# Side-chain replacements in a minibinder against a WYL domain protein

The target was a WYL domain-containing protein from Hyphomicrobiales, possibly a single domain of it. Its binding site spanned the N-terminal helix, a partly hydrophobic patch of strands and a neighboring region rich in charged residues.

Target sequence: MTAERLKRAILDRRCLTAWYRGTERRFALHALGLKADGTPAAFAFQYGGGTTTNLPARGEWRCFDLDQLADIQQNGDRWRTPPNYNLARQTCLAEILLSIPER

Starting binder, 84 residues: NPNHGYENGPYDDPDEEPPSPAQRLKRFLMRIFLRLFVALDRIIEALERIAERSAPFARIARRLARILRRIIEILERIYERLFN

The predicted pose of the binder on its target:
Amino acid sequence: MTAERLKRAILDRRCLTAWYRGTERRFALHALGLKADGTPAAFAFQYGGGTTTNLPARGEWRCFDLDQLADIQQNGDRWRTPPNYNLARQTCLAEILLSIPER
Amino acid sequence: NPNHGYENGPYDDPDEEPPSPAQRLKRFLMRIFLRLFVALDRIIEALERIAERSAPFARIARRLARILRRIIEILERIYERLFN
């Protein structure tokens, strides 16, 4: 179950590996919710795996459409919330349903 | 760029084509299930707080929380059948 597994990963702070738009991604999921058009989405810090563009070495925040995530697995990587985590400034989710608290 | 990473950096894909009717239905159902799972968890947490604060209602609140957790399990199975 994709939505429930993602919710559990946030609550338990477990990093994930998943297939997304043709590449395998490694990320720490920080929020779940809805985009402005109502699309279910995940606000996640991607620290590894592929992209259609370059991934900075320190990682980058991503907005993943939930219906495009496949083969979601916990990967055992160390959880980290980068210091630039900011729900008030993120533009992925218009409505946040579940999130990691900000520091 | 100081806004990179604060404002959900750019998507790594080009502009997406409009979703097909099947994708629109899938997104609609996923939205409903996501809201439902979050709402049920909030209700379960509220029931658990009632059970801690109110001895006369503790047994009933815990029983209702268990029922709701079973409903979540059933909904998870339905979701898997719809989206696998």
């Amino acid at each position: 179950m994709t939505a429930e597994r993602l919710k559990r990963a946030i609550l338990d702070r477990r990093c994930l590996t998943a297939w997304y738009r043709g590449t395998e991604r490694r990320f720490a999921l920080h929020a779940l919710g809805l985009k402005a058009d109502g699309t279910p989405a995940a606000f996640a810090f991607q620290y590894g795996g592929g992209t259609t563009t370059n991934l900075p070495a320190r990682g980058e925040w991503r907005c993943f459409d939930l219906d495009q995530l496949a083969d979601i697995q916990q990967n055992g990587d160390r959880w980290r919330t980068p210091p630039n985590y900011n729900l008030a400034r993120q533009t992925c989710l218009a409505e946040i349903l579940l999130s990691i608290p900000e520091r | 760029n100081p806004n990179h990473g604060y404002e959900n950096g750019p998507y790594d894909d080009p502009d997406e084509e409009p979703p097909s009717p099947a994708q629109r239905l899938k997104r609609f159902l996923m939205r409903i299930f996501l809201r439902l799972f979050v709402a049920l968890d909030r209700i379960i947490e509220a029931l658990e707080r009632i059970a801690e604060r109110s001895a006369p209602f503790a047994r009933i609140a815990r029983r209702l929380a268990r029922i709701l957790r079973r409903i979540i399990e059933i909904l998870e199975r339905i979701y898997e059948r719809l989206f696998n």

The binder's short first helix led through an acidic loop into helices 2 and 3. All structures and effects on binding were computed, and none has been tested experimentally. Each trial was made from, and compared with, the best design so far.

## Helix 2 and the acidic loop

Trial 1 made the replacement R31A in helix 2, where arginine had rested against target L34 and G38 and hydrogen-bonded to the G38 backbone. The variant was predicted to bind more tightly and became the best design so far. Alanine only grazed target L34, G38 and P40, while binder Y79 gained contact with target A3. A small side chain probably let the helix settle more comfortably against these strands.

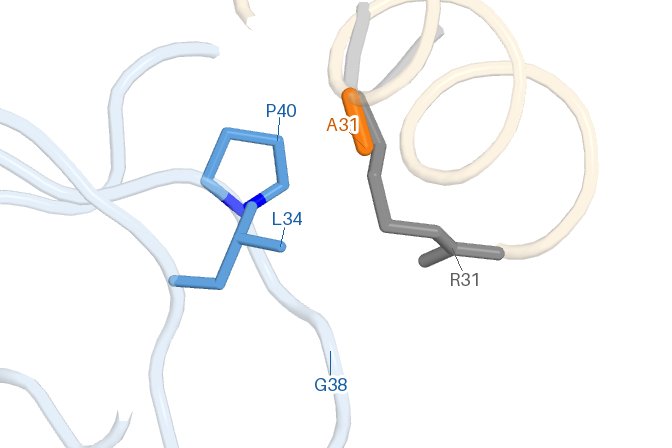
R31A beside target L34, G38 and P40, with the old side chain gray, the new one orange and target residues blue. The close-ups each come from a single predicted structure, whose polar contacts are dashed; the text goes by what most predictions agree on, which may be fewer bonds.

Trial 2 combined D12E in the loop with F37I in helix 2. The aspartate had brushed target Y20 and R62, and the phenylalanine had lain against target A3. Predicted binding was essentially unchanged, and neither was kept. The longer glutamate formed salt bridges with target R25 and R62, but isoleucine scarcely reached A3, so a gain may have offset a loss.

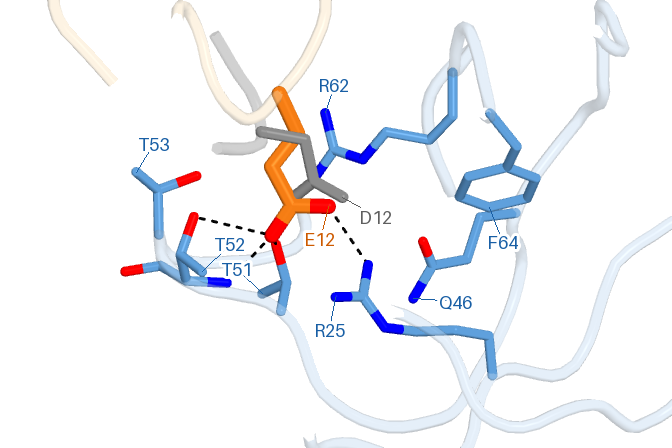
D12E among target R25, T51, T52 and R62.

Trial 3 paired N3Y, at a helix 1 position without stable contact, with F37R, again removing the ring beside target A3. The pair was expected neither to help nor to hurt and was dropped. Tyrosine met target F45, R58 and P82, among others, and arginine formed a salt bridge with target E4. Repulsion from nearby target K7 may have canceled any benefit.

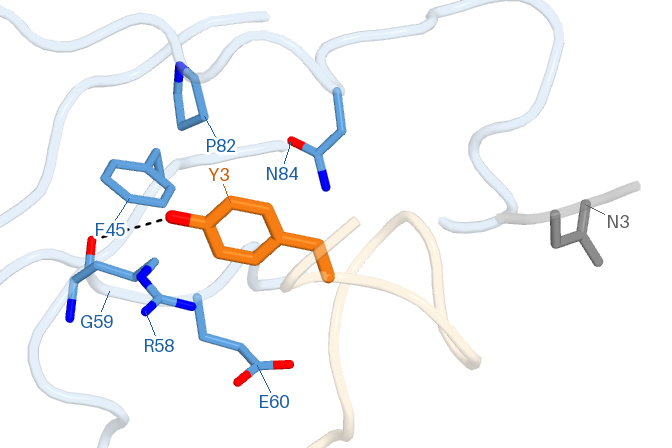
N3Y near target F45, R58, E60 and P82, with the old binder superimposed on the new pose.

## Helix 1 and the far end of helix 2

Trial 4 introduced P2Q and G5Y in helix 1. Proline had lacked a stable partner, while glycine had skimmed target R58, W61 and N84. Expected affinity stayed level, so the pair was set aside. Tyrosine lay against target N84 and the glutamine backbone hydrogen-bonded to target R89, apparently to little effect.

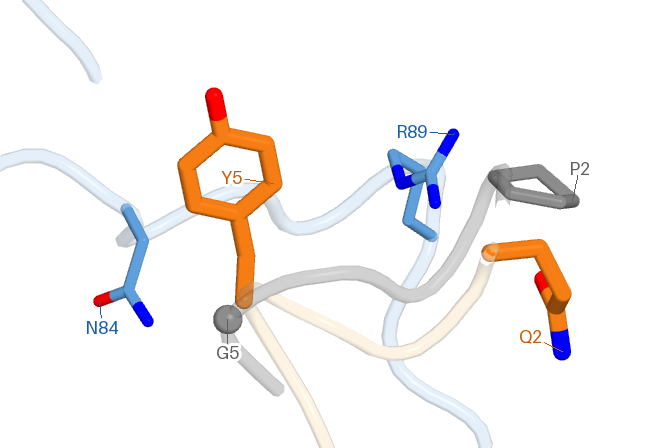
G5Y and P2Q with target N84 and R89.

Trial 5 repeated G5Y alongside V38S, which replaced a helix 2 valine resting on target L97. This combination was predicted to boost binding, and both replacements were carried forward. Tyrosine now contacted target W61, while serine stayed against L97 and hydrogen-bonded to its backbone. Trial 4 pointed toward V38S as the cause, perhaps because a smaller residue fitted better, but neither replacement was tested alone.

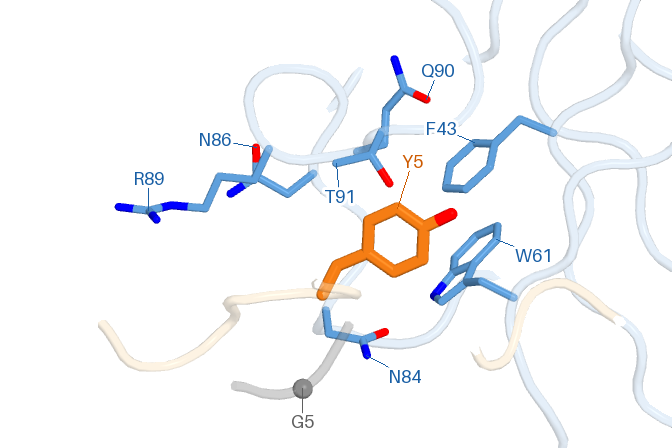
G5Y near target W61 and N84, with the old binder superimposed on the new pose.

Trial 6 tested E45R, farther along helix 2, where glutamate had made no lasting contact. The replacement was expected to reduce affinity and was discarded. Arginine's faint contact with target L11 did not explain this, although the charge reversal may have been unfavorable near a target helix bearing K7 and R8.

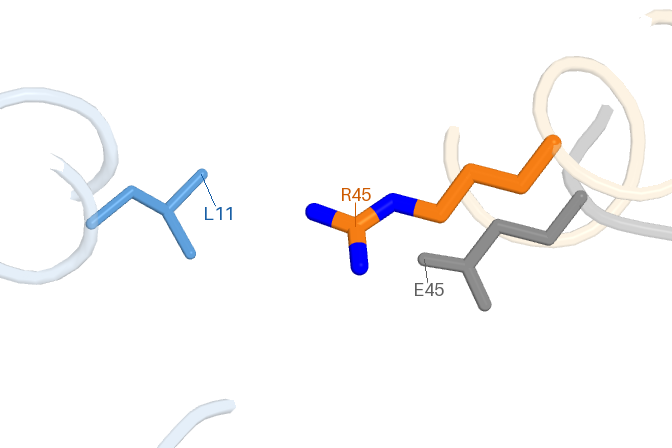
E45R beside target L11.

In trial 7, N3P replaced the unengaged asparagine in helix 1. Predicted binding held steady, and the replacement was not retained. Proline touched target N84, and binder E16 gained a salt bridge with target R21 while approaching the like-charged target D65, possibly an even trade.

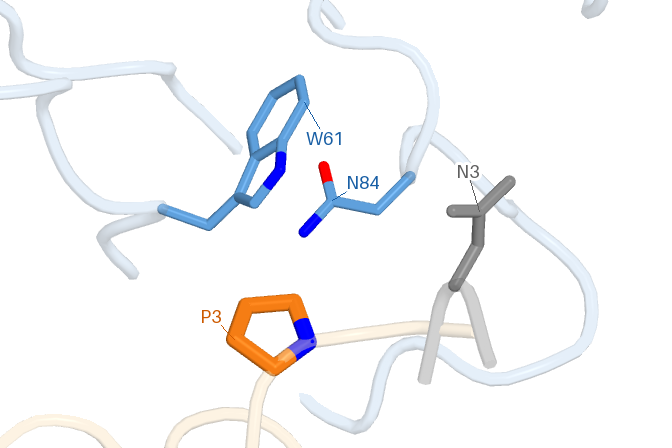
N3P near target W61 and N84, with the old binder superimposed on the new pose.

Trial 8 joined P10Q, at a loop position without stable contact, to S38A, which removed the hydroxyl bonded to the target L97 backbone. No appreciable change in affinity was expected, and neither was kept. Glutamine found no partner, and alanine still touched L97. Small size therefore seemed more important at binder position 38 than the hydrogen bond.

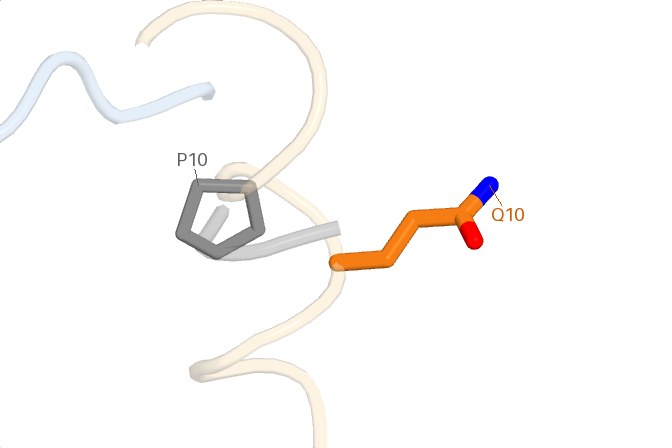
P10Q, with the old binder superimposed on the new pose and no target residue close enough to draw.

## The loop and the paired long helices

Trial 9 applied P10Q alone to that same unengaged proline. The variant was predicted to bind about as well and was not adopted. Glutamine grazed target C63 and T91, suggesting that this position contributed little with either side chain.

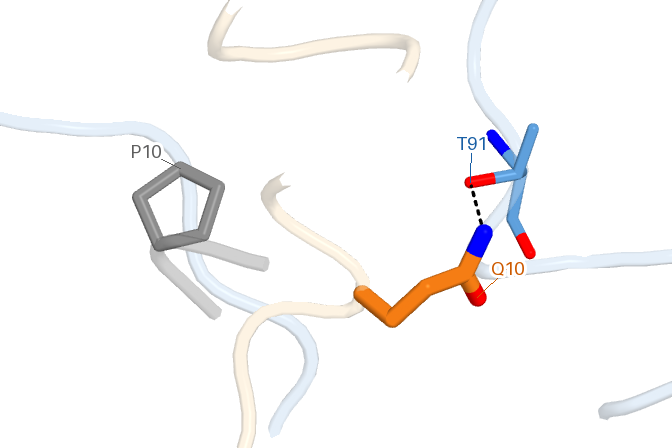
P10Q near target T91, with the old binder superimposed on the new pose.

Trial 10 used E80D to shorten a helix 3 glutamate that had no regular target partner. Predicted affinity hardly moved, leaving the best design so far in place. Aspartate preserved the charge and reached target T2, a contact apparently too modest to matter.

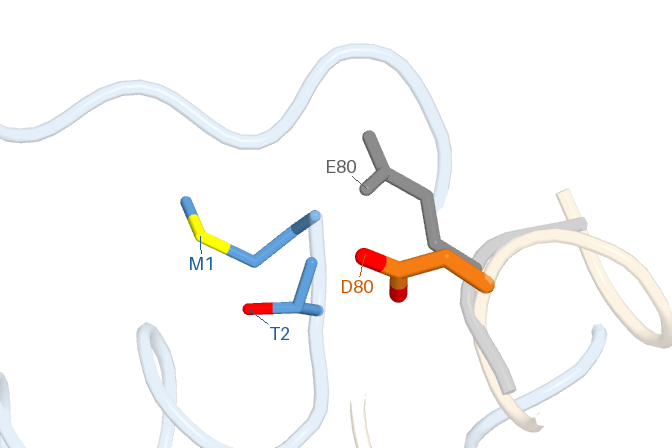
E80D beside target M1 and T2.

Trial 11 combined D13E in the loop with R27I and R42N in helix 2. Binder R27 had lain across target T39 and P40 and formed salt bridges with target D65 and D67. Binder D13 had brushed target T52, and binder R42 had brushed target I96 and L97. Together the replacements were predicted to diminish binding and were rejected. The binder shifted, isoleucine lost the salt bridges, and asparagine made no stable contact. Leaving the acidic pair without its arginine plausibly outweighed new salt bridges from binder E13 to target R25 and R62, although no single replacement could be blamed.

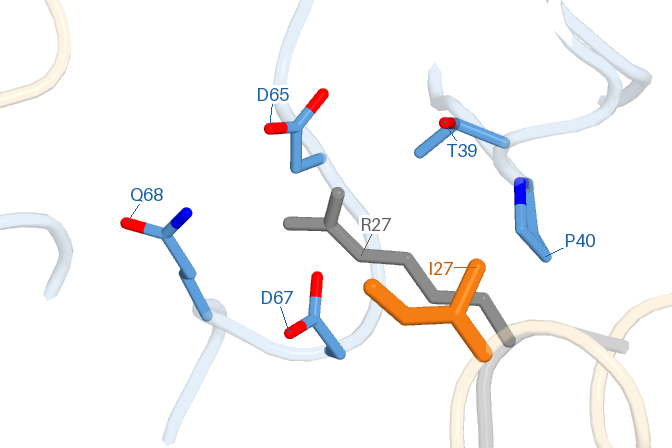
R27I among target T39, P40, D65 and D67.

Trial 12 placed E76R and E80Y in helix 3, where E76 had sat against the like-charged target E4 and E80 had been unengaged. The variant was predicted to bind far more weakly and was dropped. Arginine gained a salt bridge with E4 but approached target K7, and tyrosine contacted target M1. Binder M30 and F37 lost their contacts with target D67 and A3, respectively, so the bulkier pair may have disturbed the seating of helix 2.

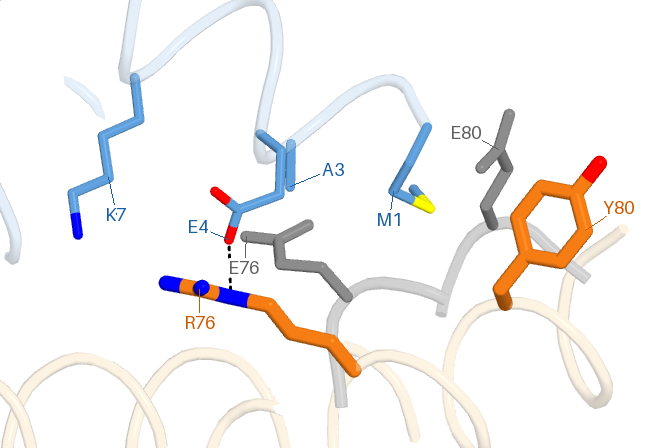
E76R and E80Y beside target M1, A3, E4 and K7.

Trial 13 made N3P and H4G in helix 1 and R24K in helix 2, all at positions lacking stable contact. The predicted effect was neutral, and none was kept. Proline and glycine only skimmed target W61, and lysine remained free, consistent with peripheral roles.

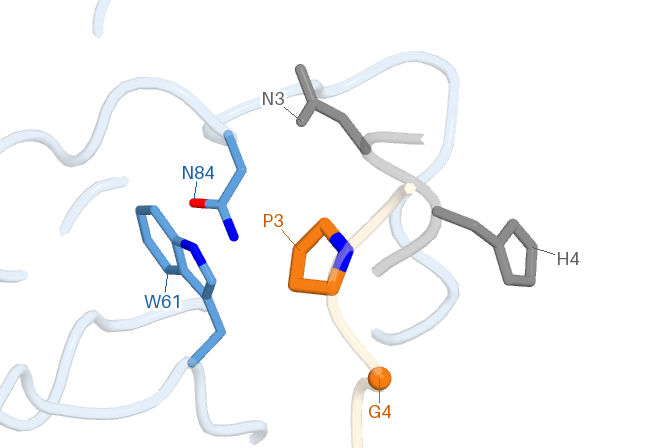
H4G and N3P near target W61 and N84, with the old binder superimposed on the new pose.

Trial 14 coupled Y11I, at a loop tyrosine with no persistent contact, to A31F, at the alanine against target L34. The pair was expected to hurt greatly and was discarded. The complex could not be modeled reliably, leaving new contacts unknown. A rigid ring at binder position 31 may have crowded the target strands, but Y11I could also have contributed.

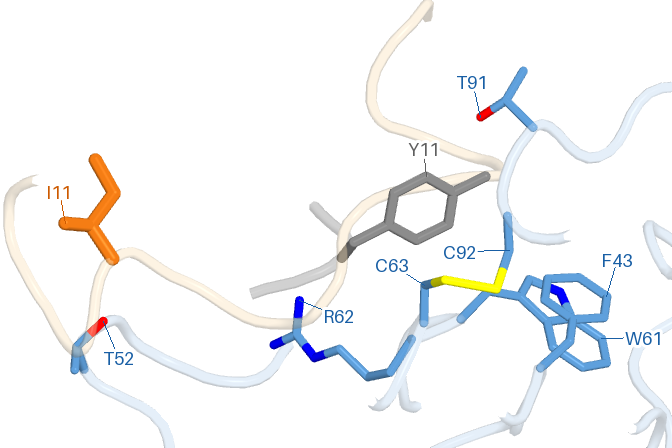
Y11I near target W61, R62 and C63, with the variant superimposed on the earlier design's pose.

## The binder's ends and central contact face

Trial 15 brought together N3P and E80D, both at positions without a stable partner. As with each alone, predicted binding remained about the same, and the pair was not adopted. Proline contacted target R89 and aspartate lightly touched target T2, neither apparently adding much.

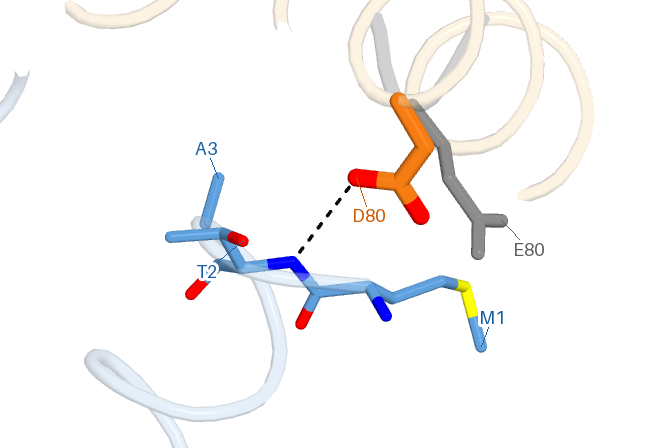
E80D beside target M1, T2 and A3.

Trial 16 introduced E16Q, L34V and E76V. In the binder, E16 had been free in the loop, L34 had rested on target P40, and E76 had adjoined target E4. The set was expected to reduce affinity sharply and was rejected. No dependable binding arrangement emerged to explain the loss. Valine is short and favors helices less than leucine or glutamate, so it may have weakened both long helices or their fit.

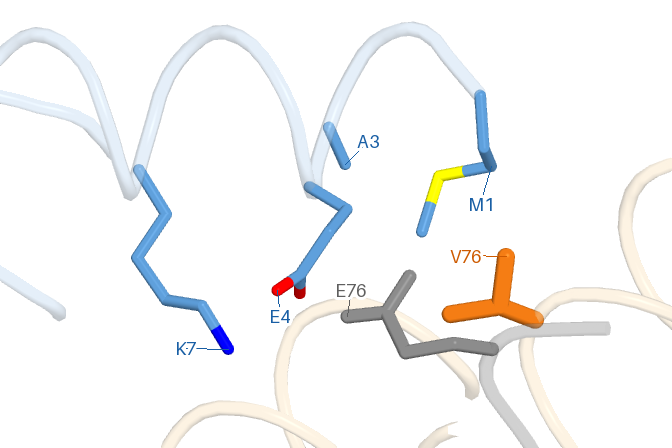
E76V with target M1, A3, E4 and K7.

Trial 17 tested P2N at the start of helix 1, where proline had no lasting contact. Expected affinity was unaltered, and the proline stayed. Asparagine also found no partner, which probably explained the indifference.

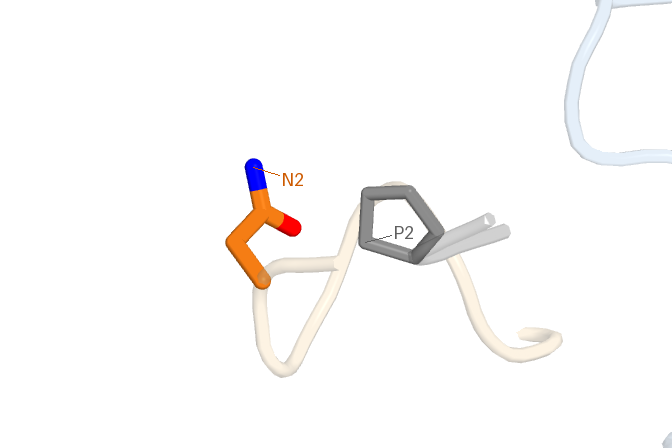
P2N, with the old binder superimposed on the new pose and no target residue close enough to draw.

Trial 18 combined N3P and E80D with I72L in helix 3; none of the old residues had steadily touched the target. This set was expected to enhance affinity, and all three were carried forward. Aspartate contacted target T2 and hydrogen-bonded to the target A3 backbone, proline brushed target N84, and leucine made no stable target contact. Only I72L distinguished this variant from that of trial 15, so it appeared to act indirectly in this combination, perhaps by adjusting how the helices packed.

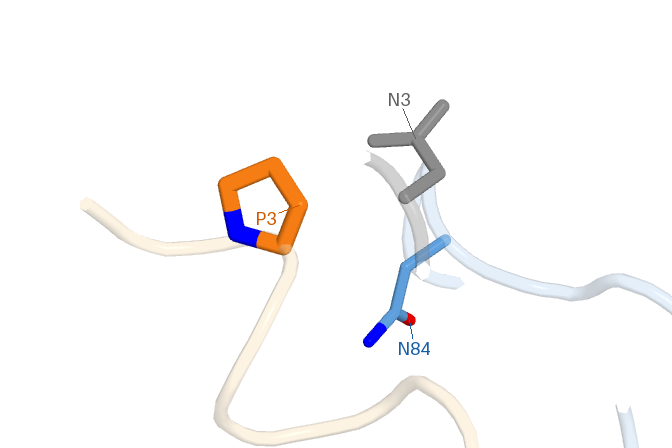
N3P near target N84, with the old binder superimposed on the new pose.

Trial 19 made Y11E, S38D and the C-terminal replacement N84L. The tyrosine had lain against target R62, while the serine and asparagine had hydrogen-bonded to the backbones of target L97 and M1, respectively. The combination was predicted to diminish binding severely and was not kept. Glutamate scarcely reached R62, and both hydrogen bonds disappeared, although aspartate still touched L97 and leucine met target M1 and T2. A charge against hydrophobic L97 may have been costly, but the three effects were not separated.

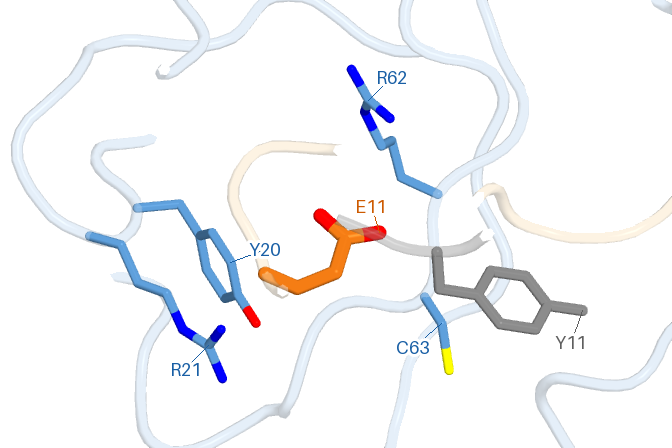
Y11E near target Y20, R21, R62 and C63, with the old binder superimposed on the new pose.

## The whole interface

The best design overall came from trial 18 and carried N3P, G5Y, R31A, V38S, I72L and E80D. It was predicted to bind far more tightly than the starting design, with a confidently modeled interface.

Final sequence: NPPHYYENGPYDDPDEEPPSPAQRLKRFLMAIFLRLFSALDRIIEALERIAERSAPFARIARRLARILRRILEILERIYDRLFN

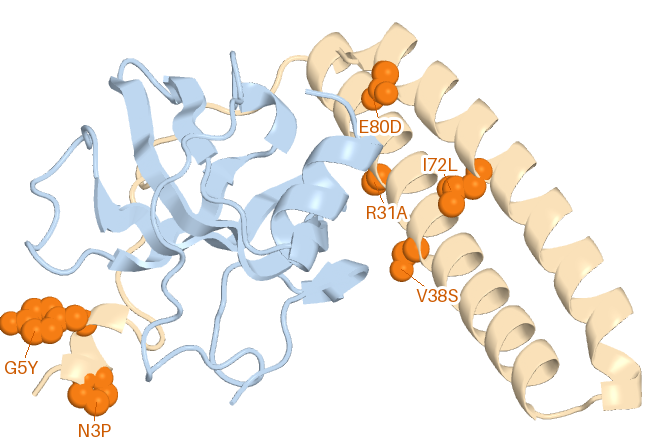
The final complex, with the target pale blue, the binder pale orange and side chains that differ from the start as orange spheres.

The predictions favored an interface centered on binder helix 2, with arginine at 27 facing target D65 and D67, and hydrophobic M30 and L34 covering target P40. Small, uncharged side chains suited binder positions 31 and 38, against target L34 and L97. Around this core, binder D12, D13, R35 and D41 formed salt bridges with target R25, R21, E95 and K7, respectively, and binder Y11 rested on target R62. In helix 3, leucine at 72 was favored in a design whose Y79 and D80 met the target's N terminus.

The predictions disfavored arginine at binder position 45. On evidence from combined replacements only, they also argued against losing binder R27 or Y11, placing a ring at 31 or a charge at 38, enlarging 76 and 80, or using valine at 34 and 76. Extra contacts from helix 1 and additional salt bridges were often not enough to improve predicted binding.